# Side-chain swaps in a nanobody against a bacterial TUDOR domain protein

The target is the bacterial hypervirulence associated protein TUDOR domain-containing protein.

Target sequence: MTEKHEPFSKGDRVAWNWGEGTGEATVVDTHTEDICLNIKGTDVKRRATPEDPAYTLRQDDGDRVLKSGSELTLIKKGDGK

Starting nanobody, numbered sequentially along the chain: EVQLVESGGRLVRTGGSLRLSCAASGFISRLFLMGWFRQAPGKEREVVAAILVRSGSTTHASFVKGRFTISRDNAKNTVYLQMNSLKPEDTAVYYCAATEVGYVRYFADAPYWGQGTQVTVSS

In silico complex, binder last:
């Protein structure tokens, strides 16, 4: 029995309820080391490890979001792309 | 502890409509996601639709193609699935599921489930 979670995949629909409210988005990239991205002129940082990756997400309006995997719930698997 | 009770499943003809209800009770203040899954005999359980409790944002499975709509009545803590243009392949037991903030990695592994309501679509 494995106790490790598979990383989320590109295309997965995910949701969160941490930080600055609730939201949902689609996974576009995975980070296994600490990451800092400039999003809308603001630096956004997340710690990341292979065991608890961070993810770049894209919302329906096109905005990027950076979240740790431990903040996310998988709603629906993507189509594999 | 959260209890979920589904209702509304029945026999309908192809092309018909049906509305399922899922009433939530108990310690519901921390609910994060609610939604519907379905399972046909011999098939894996699959997500149909989900709604974020606070924002009301919805996600629908691609196979519903606009035929089904999830909604929520905040005052009654009840989630609905409006099912239109029903097809025989929609025949399944439909389950309501819910998660709380920070408790589950996969919505499919939600800690709270209803007992299921049978939807049967005849030719």

All structures and outcomes here are computed predictions about the binding interface, not measurements.

## Trial 1

What do L31K and L33I in CDR1, together with R54G in CDR2, do to the starting nanobody?

The variant is predicted to bind more tightly and becomes the working design. Leu31 has no stable partner, whereas the longer Lys31 reaches the target's Asn17 and Glu20, where its positive charge may suit the acidic loop. Ile33 keeps leucine's contact with target Ile75, and Gly54 gives up arginine's contact with target Thr22. Along target residues Ala15 to Asn17, the binder's Val101 takes over from Phe32 and adds a backbone hydrogen bond. No single swap can be credited.

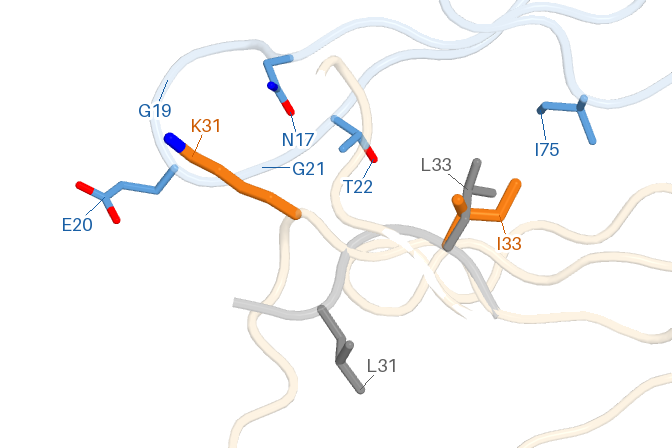
L31K and L33I near target Asn17, Glu20 and Ile75, with the old binder laid onto the new pose, old side chains in gray, new ones in orange and target residues in blue. These views use one predicted model apiece and draw its polar contacts as dashes; only those that persist from model to model count as bonds in the text.

## Trial 2

How does the design respond to G102Y, which puts an aromatic ring into CDR3?

Predicted binding is about the same, so the working design keeps glycine. Both residues form a backbone hydrogen bond to target Thr73, and tyrosine also leans against target Glu71. Contacts appear elsewhere too, including one between binder Leu52 and target Ala15, but the added contact brings no clear benefit.

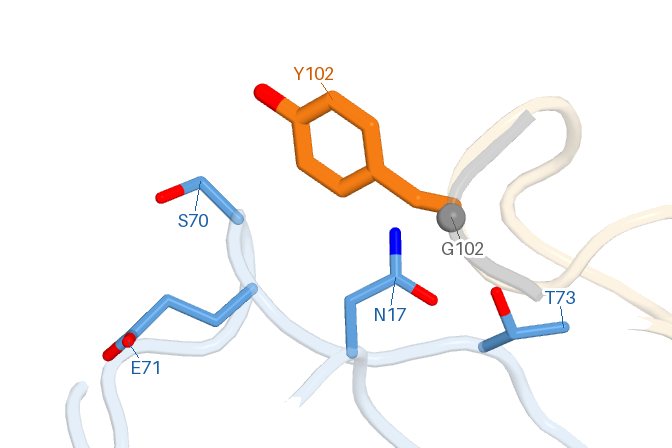
G102Y beside target Asn17, Ser70, Glu71 and Thr73.

## Trial 3

What happens when CDR3 takes G102D, Y106R and F107V at once?

This variant is predicted to bind far more weakly and is set aside. In the working design, Gly102, Tyr106 and Phe107 form hydrogen bonds with target Thr73, Glu6 and Leu74, respectively. The swaps remove two aromatic rings from this stretch and introduce two charges. The variant cannot be placed reliably on the target, so its contacts cannot reveal which change matters.

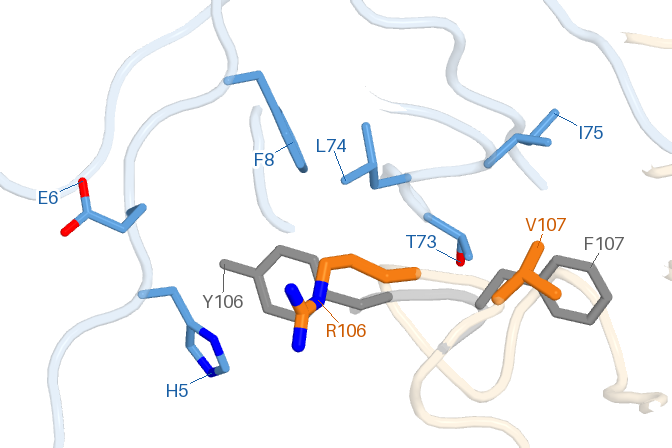
Y106R and F107V laid onto the earlier design's pose, near target His5, Glu6, Leu74 and Ile75.

## Trial 4

Does R30H in CDR1 change predicted binding?

Not appreciably, and Arg30 stays. Arginine only grazes target Glu20 and Thr22, while histidine forms a hydrogen bond to the backbone of that glutamate. A bond at the edge of an interface may be worth little, since water can satisfy the same groups.

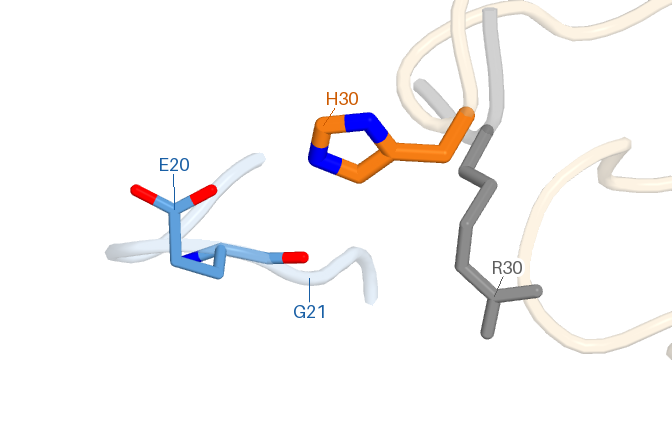
R30H next to target Glu20 and Gly21.

## Trial 5

V104T replaces a methyl group in CDR3 with a hydroxyl; what is the effect?

The nanobody is predicted to bind more weakly, so valine is retained. Threonine has nearly the same shape and preserves the backbone hydrogen bond to target Thr73. Binder Arg105 even gains a hydrogen bond to the backbone of target Glu6. These contacts do not explain the decline.

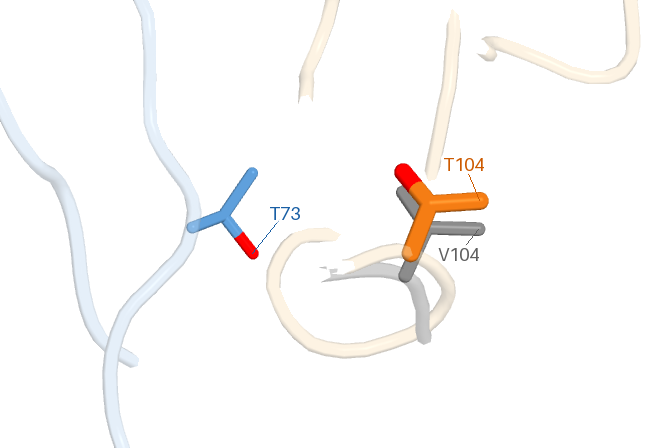
V104T beside target Thr73.

## Trial 6

How do R30K, L52F and V104G, one in each CDR, fare together?

They leave predicted binding roughly level and are not carried forward. Lys30, like arginine, only skims the target around Glu20. Leu52 lies against target Glu24, and the larger Phe52 also reaches target Ala15 and Ile75. However, binder Thr59 loses touch with target Ile75 and Lys76, so gains and losses may cancel. Gly104 keeps the backbone hydrogen bond to target Thr73, which requires no side chain.

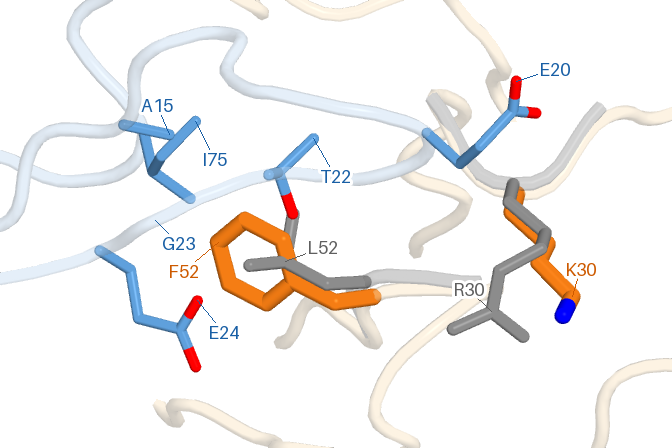
L52F and R30K among target Ala15, Glu20, Thr22, Glu24 and Ile75.

## Trial 7

What does V104Q, a longer polar side chain in CDR3, do?

The variant is predicted to bind about as tightly as the working design, which stays as it is. The backbone hydrogen bond to target Thr73 persists, and binder Arg105 gains one to the backbone of target Glu6. Threonine gives the same contacts, and since glutamine is tolerated, polarity alone seems unlikely to account for threonine's result.

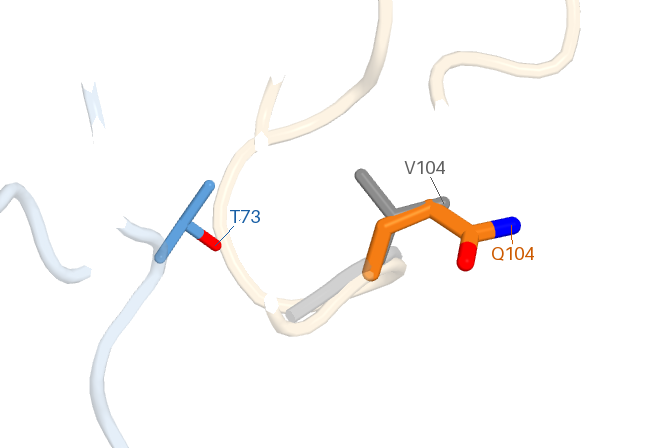
V104Q beside target Thr73.

## Trial 8

What follows from V101Y in CDR3?

The design is predicted to bind much more weakly, and Val101 stays. Valine nestles against target Ala15, Trp16, Asn17 and Thr22, with a backbone hydrogen bond to that asparagine. With tyrosine, no dependable binding arrangement emerges. A plausible reading is that a compact, branched side chain fits against these strands and a ring is too large.

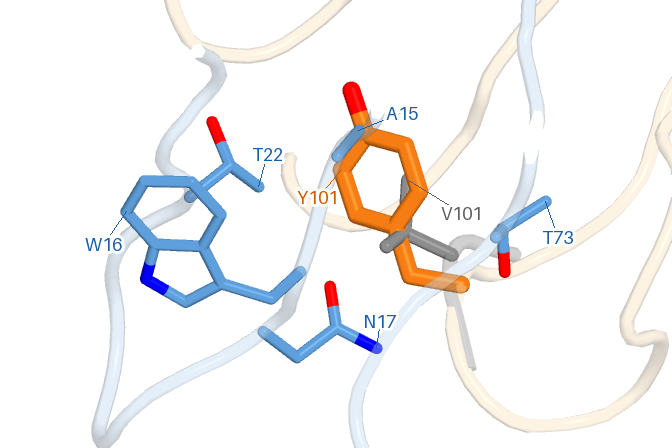
V101Y with target Ala15, Trp16, Asn17, Thr22 and Thr73.

## Trial 9

How does A50Y in CDR2 compare with the working design?

It is predicted to bind far more weakly and is dropped. Alanine just brushes target Ile75. Tyrosine makes fuller contact there, but binder Thr59 loses its contacts with target Ile75 and Lys76. The ring may crowd a neighbour off the target, and a new hydrogen bond from binder Arg105 to the target's Glu6 backbone does not compensate.

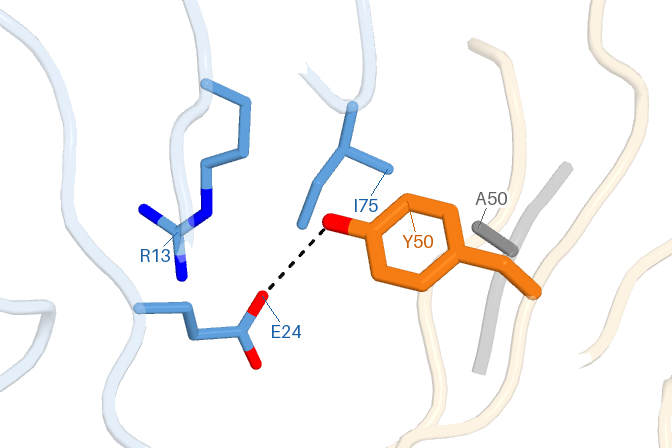
A50Y near target Arg13, Glu24 and Ile75.

## Trial 10

What does the CDR3 swap Y106R do on its own?

Predicted binding hardly moves, and the working design keeps tyrosine. Tyr106 rests against target His5 and Leu74 and hydrogen-bonds to the backbone of target Glu6. Arginine retains only the Leu74 contact, so the others appear dispensable. This suggests that the loss in trial 3 involves G102D, F107V or the combination of swaps.

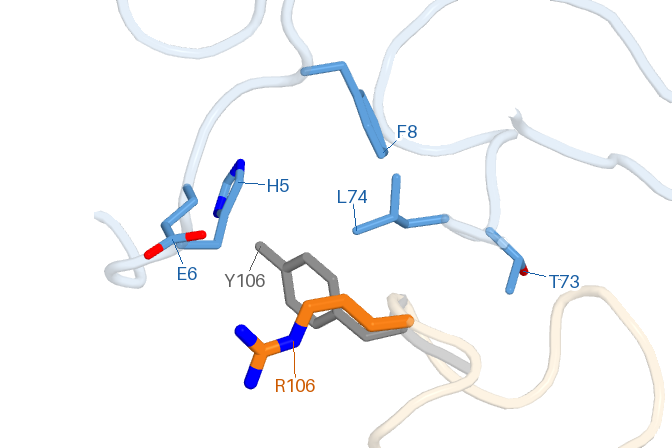
Y106R with target His5, Glu6, Phe8 and Leu74.

## Trial 11

Where does A50V leave the design?

With valine at this CDR2 position it is predicted to bind more weakly, so alanine remains. Valine presses closer to target Ile75 than alanine does, while binder Thr59 loses its own contact with that residue. The penalty is smaller than tyrosine's, which fits the inference that position 50 has little spare room.

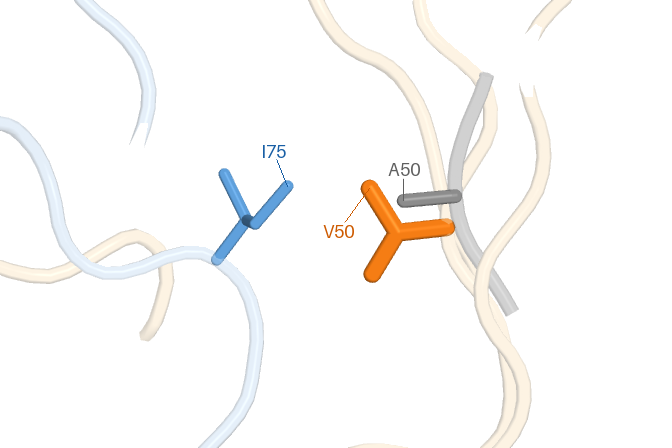
A50V beside target Ile75.

## Trial 12

What comes of combining L52H and S57H in CDR2 with V104L in CDR3?

The combination is predicted to bind much more weakly and is discarded. In the working design, Leu52 lies against target Glu24, Ser57 hydrogen-bonds to the same residue, and the backbone of Val104 bonds to target Thr73. Two histidine rings may fit poorly around that glutamate, but the modelled complex is too uncertain to show this or to single out a swap.

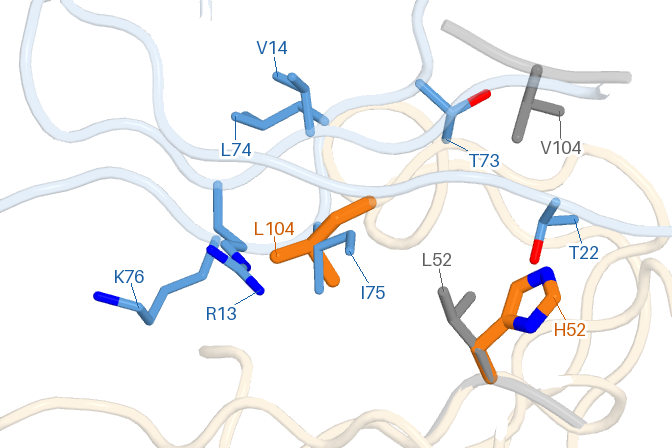
L52H and V104L laid onto the earlier design's pose, near target Arg13, Thr22, Thr73 and Ile75.

## Trial 13

How do S57E and T59P in CDR2 perform alongside F107L in CDR3?

The resulting nanobody is predicted to bind more weakly, and none of the swaps is kept. Ser57's hydrogen bond to target Glu24 gives way to a close approach of two negative charges, a likely cost. Pro59 touches target Glu24 and Ile75 but lacks threonine's contacts with target Arg13 and Lys76. Leu107 keeps the backbone pairing with target Leu74 and adds contact with target Ile75. The separate effects cannot be untangled here.

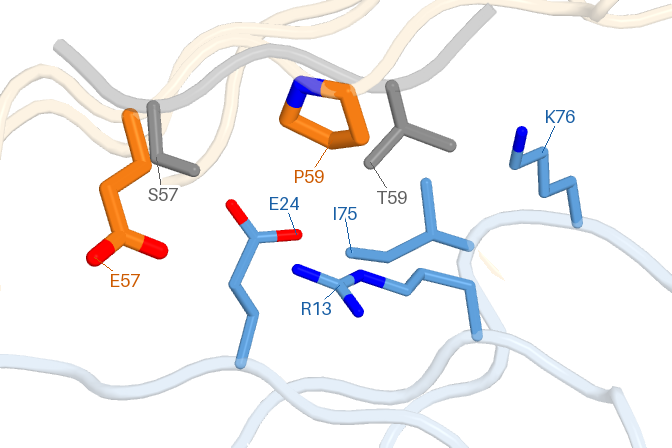
T59P and S57E with target Arg13, Glu24, Ile75 and Lys76.

## Trial 14

What is the result of V101W in CDR3?

The tryptophan variant is predicted to bind far more weakly, leaving valine in place. Valine's close fit against target Ala15, Trp16, Asn17 and Thr22 gives way to a complex that cannot be modelled with confidence. Tyrosine behaves the same way, strengthening the inference that large rings do not fit here.

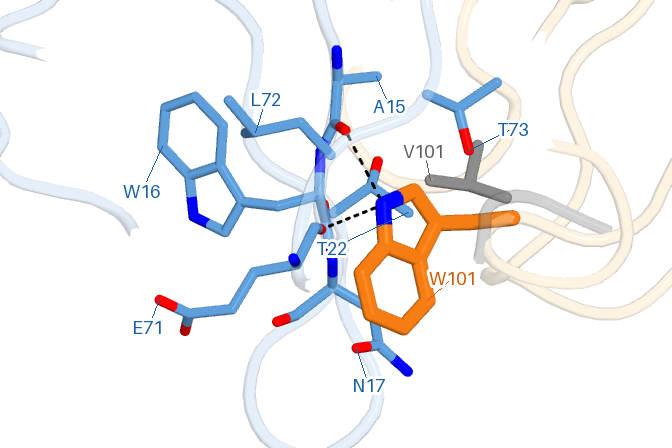
V101W among target Ala15, Trp16, Asn17, Thr22 and Thr73.

## Trial 15

What happens with K31S in CDR1 plus R105W and Y106W in CDR3?

This design is predicted to bind much more weakly and is not adopted. Lys31's contacts with target Asn17 and Glu20 give way to serine's faint touch on target Asn17 and Thr22. Trp105 keeps arginine's contact with target Phe8 and its backbone pairing with Leu74, but trades target His5 for Pro7 and Gly69. Trp106 stays on target Leu74 and reaches Pro7, giving up tyrosine's links to target His5 and Glu6. Binder Val101 also loses its backbone hydrogen bond to target Asn17. The new aromatic contacts apparently cannot replace what is lost, though no swap is isolated.

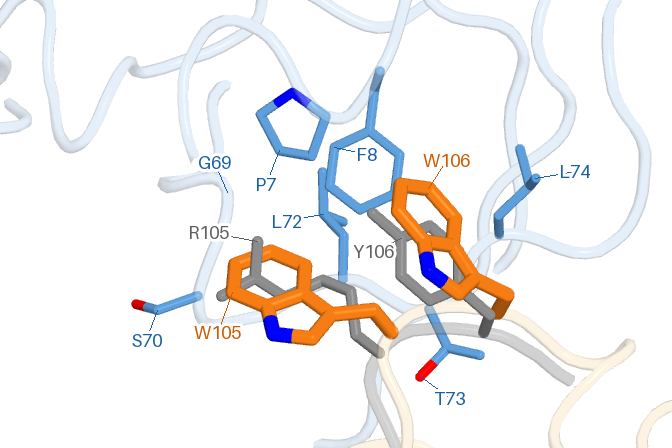
R105W and Y106W near target Pro7, Phe8, Gly69 and Leu74.

## Trial 16

How does the nanobody fare with R30E in CDR1 and R105G and F107Y in CDR3?

It is predicted to bind far more weakly, so the working design stands. Before the swaps, binder Arg105 lies against target His5 and Phe8, and both it and Phe107 pair with the backbone of target Leu74. Glycine removes a side chain and may loosen the loop, while Glu30 could repel target Glu20. Both ideas are tentative, because the variant has no trustworthy placement.

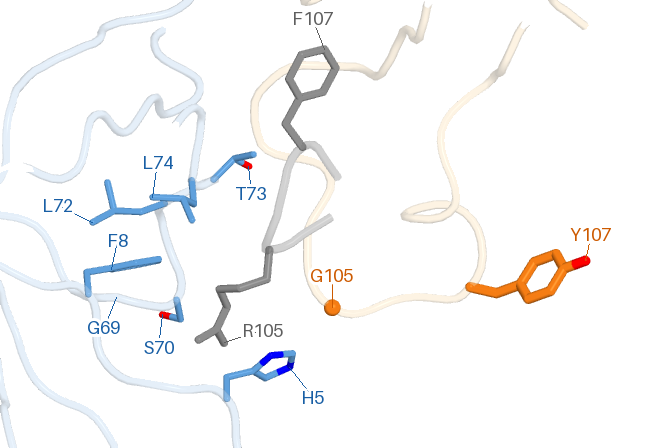
R105G and F107Y laid onto the earlier design's pose, near target His5, Phe8 and Leu74.

## Trial 17

What does F107I, exchanging a ring for a branched side chain in CDR3, do?

The variant is predicted to bind more tightly and becomes the working design. Phe107's backbone hydrogen bond with target Leu74 is replaced by Ile107's hydrophobic contact with target Ile75. Binder Thr59 and Arg105 gain hydrogen bonds to the backbones of target Ile75 and Glu6, respectively, and framework His60 gains a backbone hydrogen bond to target Lys76. Binder Val47 leaves that lysine, and Val101 no longer rests against target Asn17, although their hydrogen bond survives. The smaller side chain may let the nanobody settle better along the target strand.

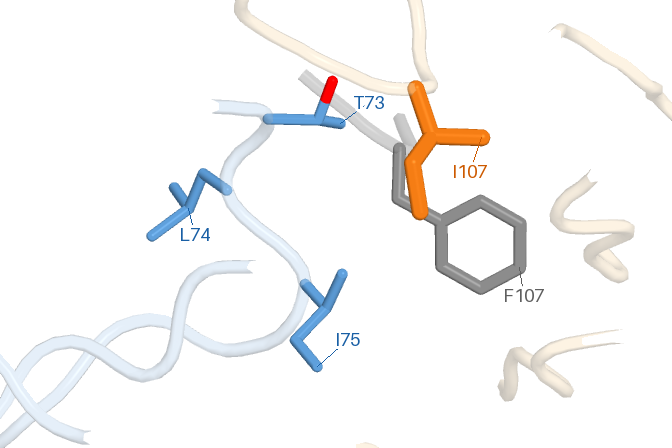
F107I beside target Thr73, Leu74 and Ile75.

## Trial 18

What is the effect of S57R in CDR2 with G102R and R105Y in CDR3?

Compared with the working design, now carrying Ile107, this variant is predicted to bind much more weakly and is rejected. Long arginines replace small residues that hydrogen-bond to target Glu24 and Thr73. Tyrosine replaces an arginine that engages target His5, Glu6, Phe8 and Leu74. Any of these changes could disturb the fit, but the predicted complex is too unreliable to say which does.

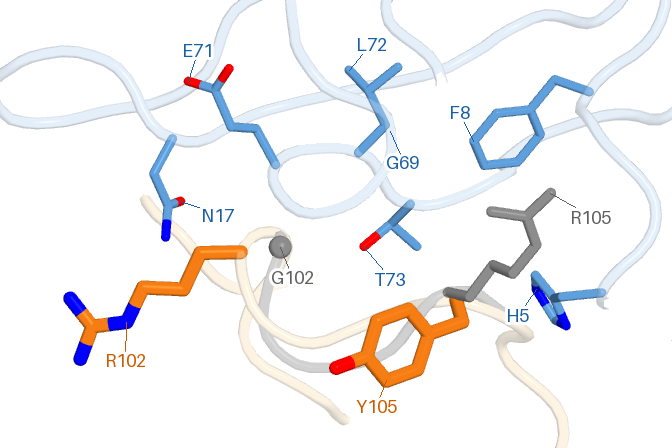
R105Y and G102R laid onto the earlier design's pose, near target His5, Phe8, Glu71 and Thr73.

## The best design overall

The best design comes from trial 17 and carries L31K, L33I, R54G and F107I. It is predicted to bind far more tightly than the starting nanobody, with moderate confidence in the modelled interface.

Final sequence: EVQLVESGGRLVRTGGSLRLSCAASGFISRKFIMGWFRQAPGKEREVVAAILVGSGSTTHASFVKGRFTISRDNAKNTVYLQMNSLKPEDTAVYYCAATEVGYVRYIADAPYWGQGTQVTVSS

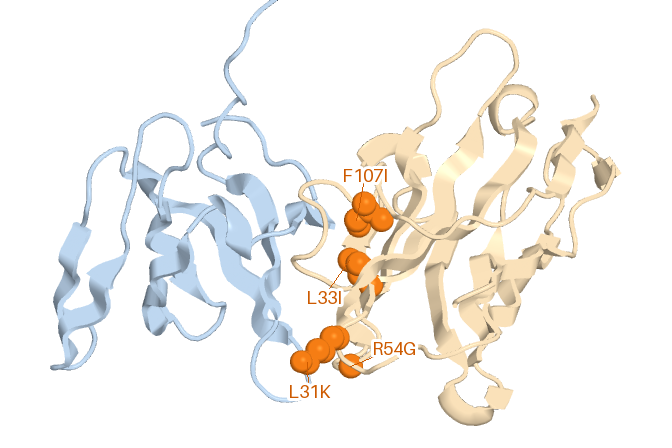
The whole final complex, with the target in pale blue, the binder in pale orange and the side chains changed by L31K, L33I, R54G and F107I as orange spheres.

## What this target wants from a binder

The predictions favor a CDR3 that follows the target strand from Thr73 to Ile75, held by backbone hydrogen bonds from binder positions 102, 104 and 105. They favor compact hydrophobic side chains at either end: Val101 against target Ala15, Trp16 and Thr22, and Ile107 against target Ile75. Binder Arg105 reaches target His5, Glu6 and Phe8 and seems worth keeping, although it is only ever replaced alongside other swaps. Position 102 tolerates tyrosine, 104 glutamine and 106 arginine, without clear gain.

Outside CDR3, the favored design places positive Lys31 by target Glu20, hydrophobic Ile33 on target Ile75, and Leu52 and small, polar Ser57 at target Glu24. Binder Thr59 and His60 hold target Ile75 and Lys76. Support for these choices comes from contacts and combined swaps, so it is less direct.

The predictions disfavor large rings at binder position 101, added bulk at 50 and threonine at 104, and probably a negative charge at 57. Extra contact is no guarantee of tighter predicted binding, especially when it costs a neighbouring residue its place on the target.